A proline in a loop of the target, a STAS domain-containing protein, lies against three side chains of the starting nanobody, with more loops, strands and a helix completing the site. All structures and binding effects here come from computation, with no experiment behind them.

Target sequence: MSEHALERINGVSWPPPSDHAHLYAGAGLLLVELRGDIDLAAVLHVHPWLDSVAALPARLYIVDLRPTTFIDSNGLGMVLRFRERVGRADMDFGLLCTRHTHRLLRAHGAWDVLSPAATLGEVLAGRRRRSAR

Starting nanobody: QVQLQESGGGLVQPGGSLRLSCAASGDISSFHILGWYRQSPGKQRELVATIFRDGSTSHVYSVKGRFTISRENAKNAWYLQMNSLKPEDTGVYYCHAFKSFSNQSWGQGTQVTVSS

Backbone model:
Amino acid sequence: MSEHALERINGVSWPPPSDHAHLYAGAGLLLVELRGDIDLAAVLHVHPWLDSVAALPARLYIVDLRPTTFIDSNGLGMVLRFRERVGRADMDFGLLCTRHTHRLLRAHGAWDVLSPAATLGEVLAGRRRRSAR
Amino acid sequence: QVQLQESGGGLVQPGGSLRLSCAASGDISSFHILGWYRQSPGKQRELVATIFRDGSTSHVYSVKGRFTISRENAKNAWYLQMNSLKPEDTGVYYCHAFKSFSNQSWGQGTQVTVSS
Repeated sequence: MSEHALERINGVSWPPPSDHAHLYAGAGLLLVELRGDIDLAAVLHVHPWLDSVAALPARLYIVDLRPTTFIDSNGLGMVLRFRERVGRADMDFGLLCTRHTHRLLRAHGAWDVLSPAATLGEVLAGRRRRSAR
Repeated sequence: QVQLQESGGGLVQPGGSLRLSCAASGDISSFHILGWYRQSPGKQRELVATIFRDGSTSHVYSVKGRFTISRENAKNAWYLQMNSLKPEDTGVYYCHAFKSFSNQSWGQGTQVTVSS
């Protein structure tokens, strides 16, 4: 399944997440795209919106950090809380990021927990290997 | 906004079957997620099953193999076939349709009671 199969979910939750977050859906997936500077100011708007996303049902929740220009420990904390919320038994989580985020993930010991990948295909391939076992 | 109405709930013995229906007042083909939720007394509303716009489905572990969600876009409806019912399945079942955060709807709920 390619990223072209995902459709943007339009409309505004309450409270609105500003331009920092967009939601895409398809094939039982929900992809949260985080954009721009994800610091404490952004977290104040995005965190409640992520709670609304976590209430939506999906087989796999993906957080996409590739469009971020900056993310700090507040932003990472928000992603970790979202993973915990959607990561009940049987729910899957994936993270997409570029190399610019790798240092932060390693510094906070989050690499293994979030298992970052560079592409949607890599996230899906990792899930298939785990499911086949 | 579409309006949703559940039907098909009732009293059934353990091991029995029920089929819930959710009828929508308008077109459902453009909705990204259609679902069934349930709420047991004293508990929070919980997800039971979903069906996405492309037909892909998901069921929570406790109902997997026993419940099946399906949809009929031509009838603006979706269903929950519930087999091998257990007392712990007792609760109010709600249908939910999601097009966007500003365009989603809940039904009023239908009672399902599984008791001998």

Numbering runs sequentially along each chain rather than following an antibody scheme. The binder's Ile33, Leu47 and Thr50 gather around that target proline, Pro57. CDR2 runs along the target's Gly26 to Gly28 and forms a salt bridge with its Glu7, while CDR3 supplies two phenylalanines. The starting design is the current lead until a candidate displaces it.

What does K99R do in CDR3? Predicted binding is essentially unchanged, and the lead stays. Lysine and arginine both only graze the target's Ile9, so exchanging one long, positive side chain for another probably matters little here.

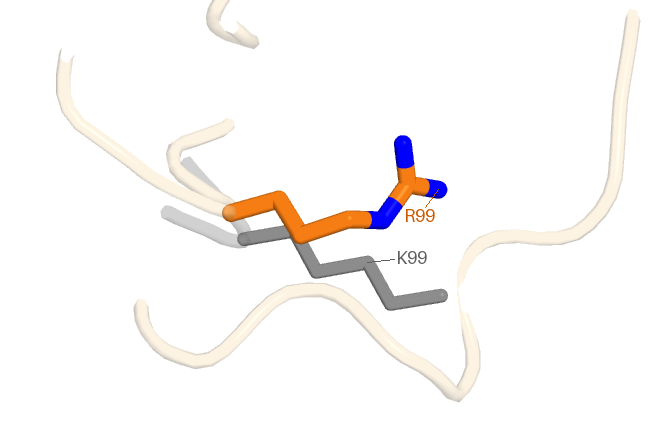
K99R has no target residue near enough to draw; close-ups show the old side chain in gray, the new in orange and target residues in blue. Each close-up shows one of several predicted models, with close polar atoms joined by dashes; the text counts only contacts that most of the models share.

How does S102D, also in CDR3, compare? It is predicted to improve binding and becomes the current lead. Serine brushes the target's Val12, and aspartate brushes Gly11 as well, while the binder's Ser58 loses its packing against the target's Arg59. These small shifts do not explain the gain.

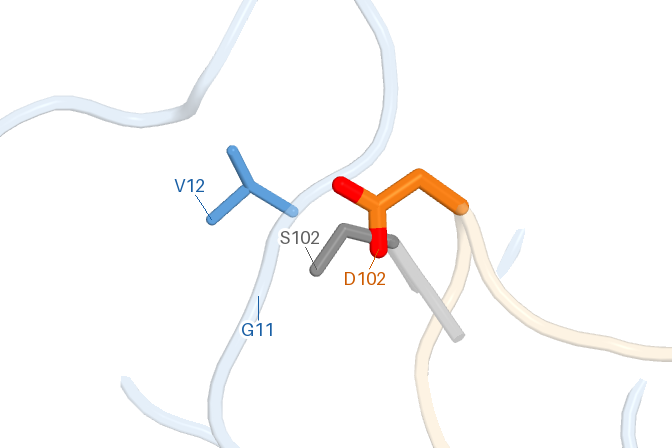
S102D with the target's Gly11 and Val12.

What follows from adding a hydroxyl in CDR3 with F101Y? Predicted binding is much weaker, so the substitution is dropped. Phenylalanine nestles among the target's Val12, Ser13, Leu23, Trp49, Ser52, Val53 and Leu56. Tyrosine gains Trp14 but loses Leu23, Trp49 and Val53, and contacts around Pro57 rearrange. This largely hydrophobic pocket seems to accommodate a polar tip poorly.

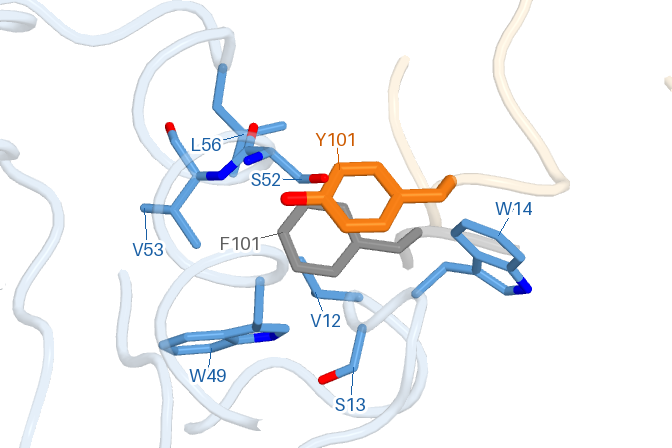
F101Y with target residues including Trp49, Val53 and Leu56.

How does T50Y fare in CDR2? It gives stronger predicted binding and is carried forward. Threonine touches only the target's Pro57, whereas tyrosine covers Pro57 and Ala58 and hydrogen-bonds to the backbone of Arg59. The binder's Tyr61 also gains a backbone hydrogen bond to the target's Asp90. A ring with a polar tip plausibly suits a loop offering both nonpolar surface and exposed backbone.

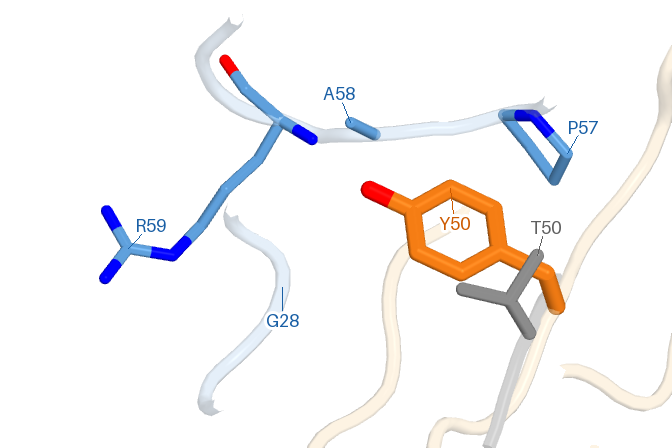
T50Y with the target's Pro57, Ala58 and Arg59.

What happens with the CDR2 pair Y50I/R53T? Together they are predicted to impair binding severely, and neither is kept. They remove the tyrosine that covers the target's Pro57 loop and the arginine that pairs with its Glu7. The candidate has no reliable modelled placement, and this comparison cannot divide the blame.

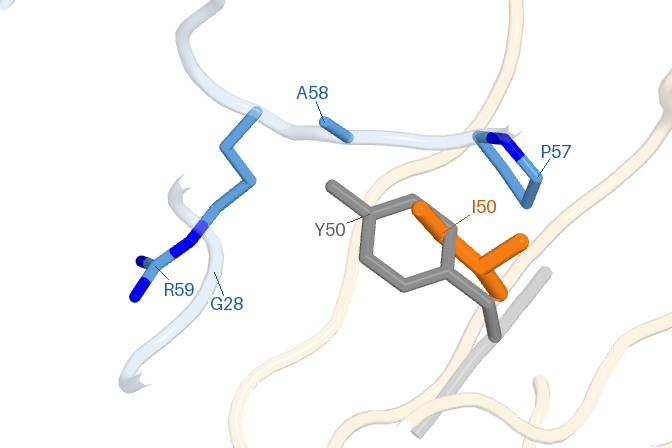
The Y50I substitution of the pair, with the target's Pro57, Ala58 and Arg59.

What about R53G on its own? Predicted binding falls sharply, leaving the lead in place. Glycine makes no lasting contact, so the salt bridge to the target's Glu7 disappears. Neighboring residues gain some packing, but the binder's Ser56 loses its hold on the target's Ala27 and Gly28. The lost charge pair is a likely cause, and glycine may also loosen CDR2.

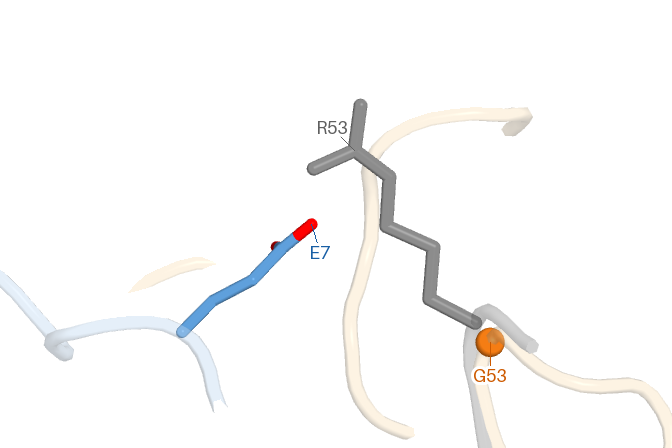
R53G with the target's Glu7.

How does S58Y, further along CDR2, turn out? This substitution is predicted to impair binding greatly and is discarded. Serine only skims the target's Arg59, while tyrosine lies against it. Aromatic rings often pair well with arginine, so the contacts leave this loss unexplained.

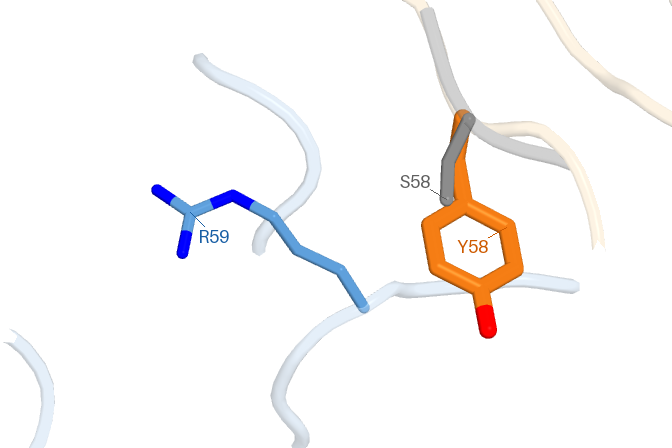
S58Y with the target's Arg59.

What comes of exchanging isomers in CDR1 with I33L? Predicted binding is far weaker, and Ile33 stays. Leucine keeps the contact with the target's Pro57 and adds Leu56, but the binder's Tyr61 loses its hydrogen bond to the target's Asp90. Moving the side chain's branch point may shift how the nanobody sits.

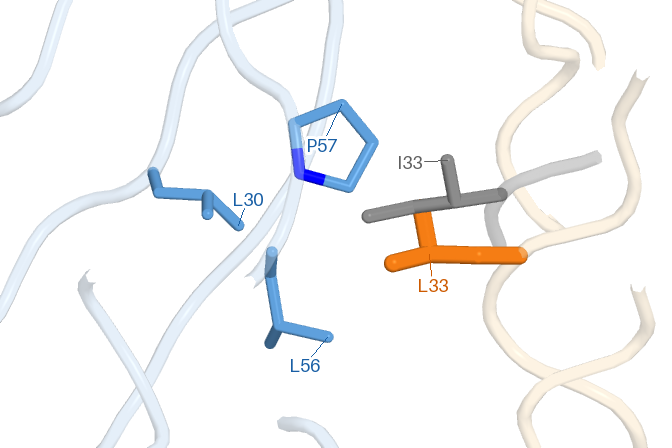
I33L with the target's Leu30, Leu56 and Pro57.

What is the effect of lengthening a CDR2 acid with D54E? It is predicted to improve binding, making this candidate the current lead. Both acids hydrogen-bond to the backbone of the target's Ala27, and glutamate also rests against that residue. Its extra methylene may supply useful packing, although the bond between binder Tyr61 and target Asp90 is lost.

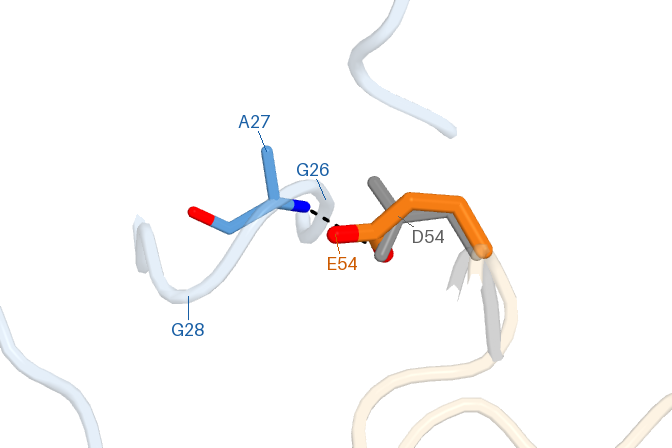
D54E with the target's Gly26, Ala27 and Gly28.

How does Y50I behave with Arg53 left in place? Predicted binding is much weaker, so Tyr50 is retained. No dependable pose emerges, showing that this substitution can unsettle the model without R53T. Isoleucine lacks the ring and hydroxyl that meet the target's Pro57 to Arg59. That is probably only part of the reason, since the smaller threonine supported a pose earlier.

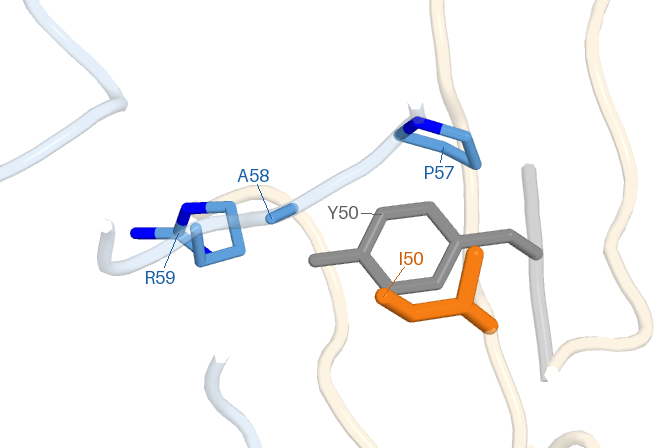
Y50I with the target's Pro57, Ala58 and Arg59.

What does F98L do in CDR3? It is predicted to impair binding heavily and is set aside. Phenylalanine spans the target's Ile9 and Leu56, whereas the leucine candidate cannot be placed with confidence. Leucine is also hydrophobic, so the ring's reach or flat shape probably matters.

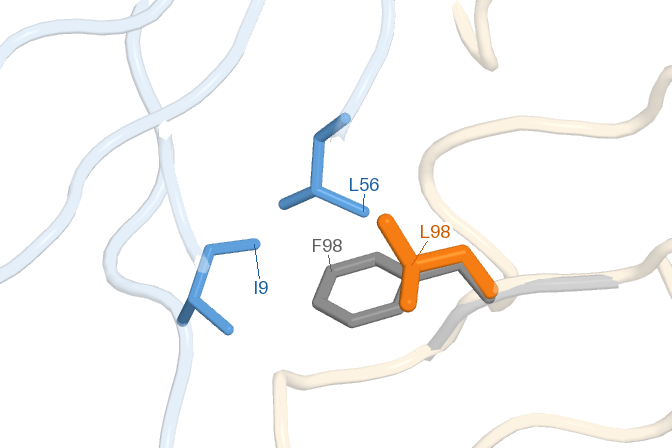
F98L, laid onto the earlier design's pose, with the target's Ile9 and Leu56.

And lengthening the CDR3 acid with D102E? Predicted binding stays about level, and Asp102 remains. In the current lead, aspartate sits against the target's Gly11 and Val12 and hydrogen-bonds to the Val12 backbone. Glutamate merely grazes Gly11 and Trp14. The similar outcome suggests that the shared negative charge may count for more than this hydrogen bond.

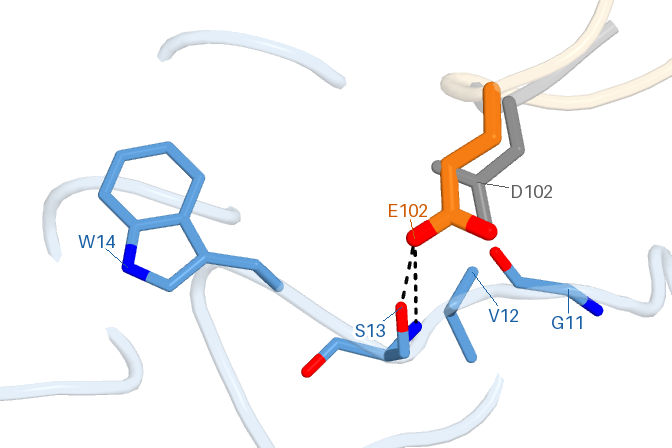
D102E with the target's Gly11 to Trp14.

How does a larger CDR2 ring, from F52W, perform? Predicted binding is weaker, and the lead is unchanged. Phenylalanine lies over the target's Gly26, Gly28, Leu29 and Leu30. Tryptophan adds Ala25 and Ala58 but loses Leu29. Glycines let a ring approach the backbone closely, and the bulkier one may fit that surface less well.

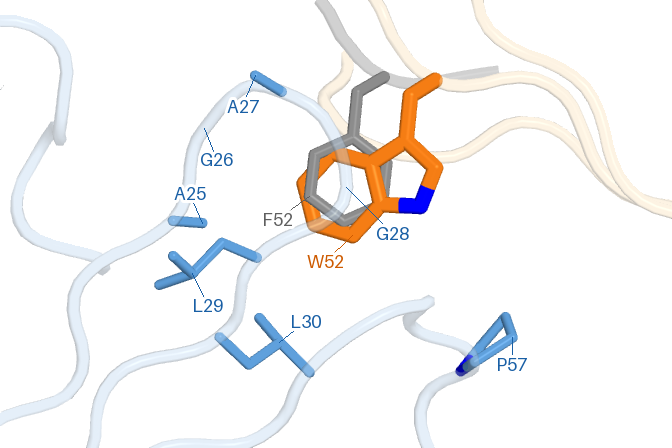
F52W with the target's Ala25 to Leu30 and Pro57.

What results from combining E54D/S58P in CDR2? The pair is predicted to improve binding, and both substitutions enter the current lead. Aspartate keeps the hydrogen bond to the target's Ala27 but gives up the packing. Proline meets the target's Gly28 and Arg59, where serine had no consistent contact. The binder's Phe52 and Tyr61 gain packing with the target's Ala25 and Asp90, respectively, while its His32 loses Glu7.

This candidate differs only by S58P from the lead before D54E, and it outperforms that design too. Proline therefore probably supplies the gain, perhaps by adding compact contact and stiffening the backbone.

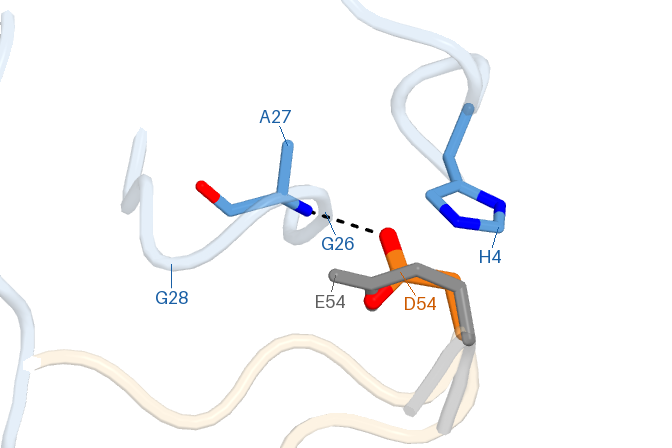
The E54D substitution of the pair, with the target's His4, Gly26, Ala27 and Gly28.

What happens when Y50R brings a positive charge into CDR2? Predicted binding drops steeply, and the candidate is dropped. The nanobody adopts another pose, in which arginine forms a salt bridge with the target's Asp51 and hydrogen-bonds to its Ser52 and the Pro48 backbone. These links evidently do not make up for the arrangement with tyrosine over Pro57.

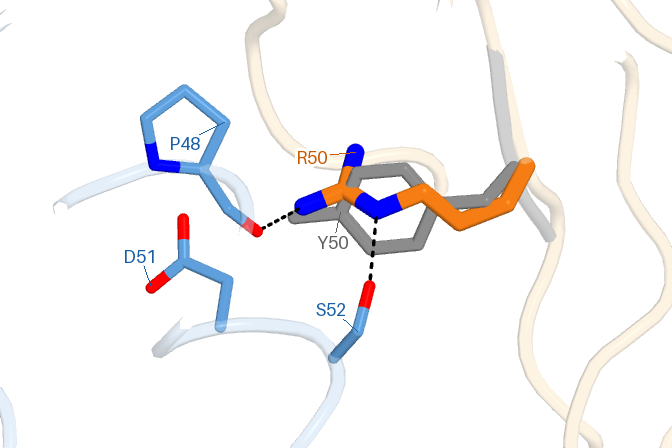
Y50R, with the old binder laid onto the new pose, near the target's Pro48, Asp51 and Ser52.

How does F52H, a smaller ring in CDR2, fare? It is predicted to impair binding markedly, so Phe52 stays. The pose changes, and histidine only brushes the target's Leu44 and His45, away from phenylalanine's place on Ala25, Gly26, Gly28 and Leu29. Alongside F52W, this suggests that the patch favors a nonpolar ring of intermediate size.

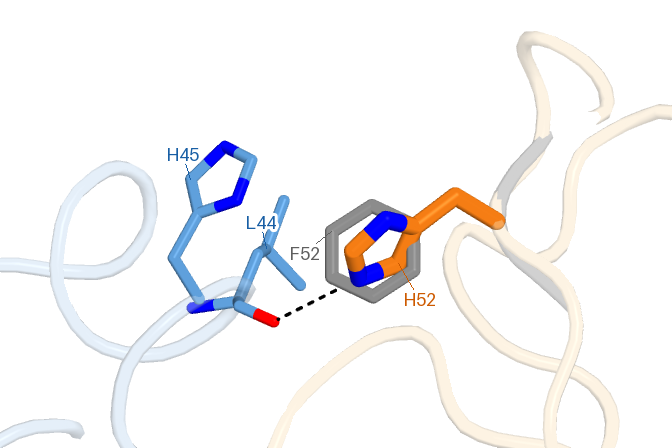
F52H, with the old binder laid onto the new pose, near the target's Leu44 and His45.

The best design overall carries T50Y/S58P/S102D. Its modelled interface is confident, and its predicted binding is far stronger than that of the starting nanobody.

Final sequence: QVQLQESGGGLVQPGGSLRLSCAASGDISSFHILGWYRQSPGKQRELVAYIFRDGSTPHVYSVKGRFTISRENAKNAWYLQMNSLKPEDTGVYYCHAFKSFDNQSWGQGTQVTVSS

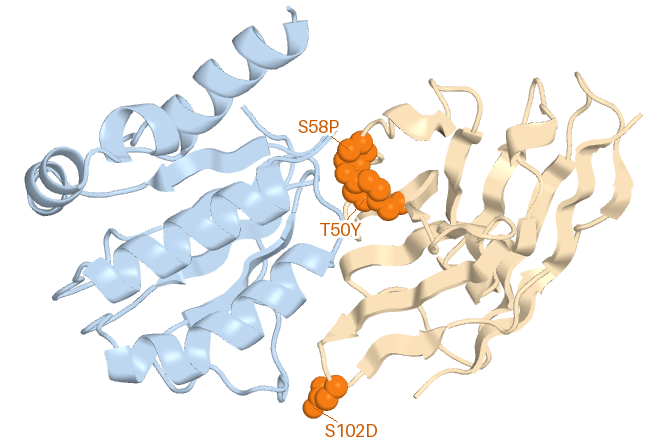
The final complex, with the target pale blue, the binder pale orange and side chains that differ from the start as orange spheres.

For this target, the predictions favor three binder phenylalanines: Phe101 in the pocket lined by Leu23, Trp49 and Val53, Phe98 across Ile9 and Leu56, and Phe52 over the Gly26 turn. Around the target's Pro57 loop, they favor beta-branched Ile33, compact Pro58, and Tyr50 with its ring and backbone-reaching hydroxyl. Among the binder's charged residues, they favor Arg53 opposite the target's Glu7, an acid at 54 beside Ala27, and either acid at 102, while 99 accepts lysine or arginine.

They argue against a hydroxyl on the binder's ring at 101, leucine at 33 or 98, tryptophan or histidine at 52, isoleucine or arginine at 50, glycine at 53 and tyrosine at 58. Shape appears to matter closely here, since even similar side chains, or ones that add contacts, can weaken predicted binding.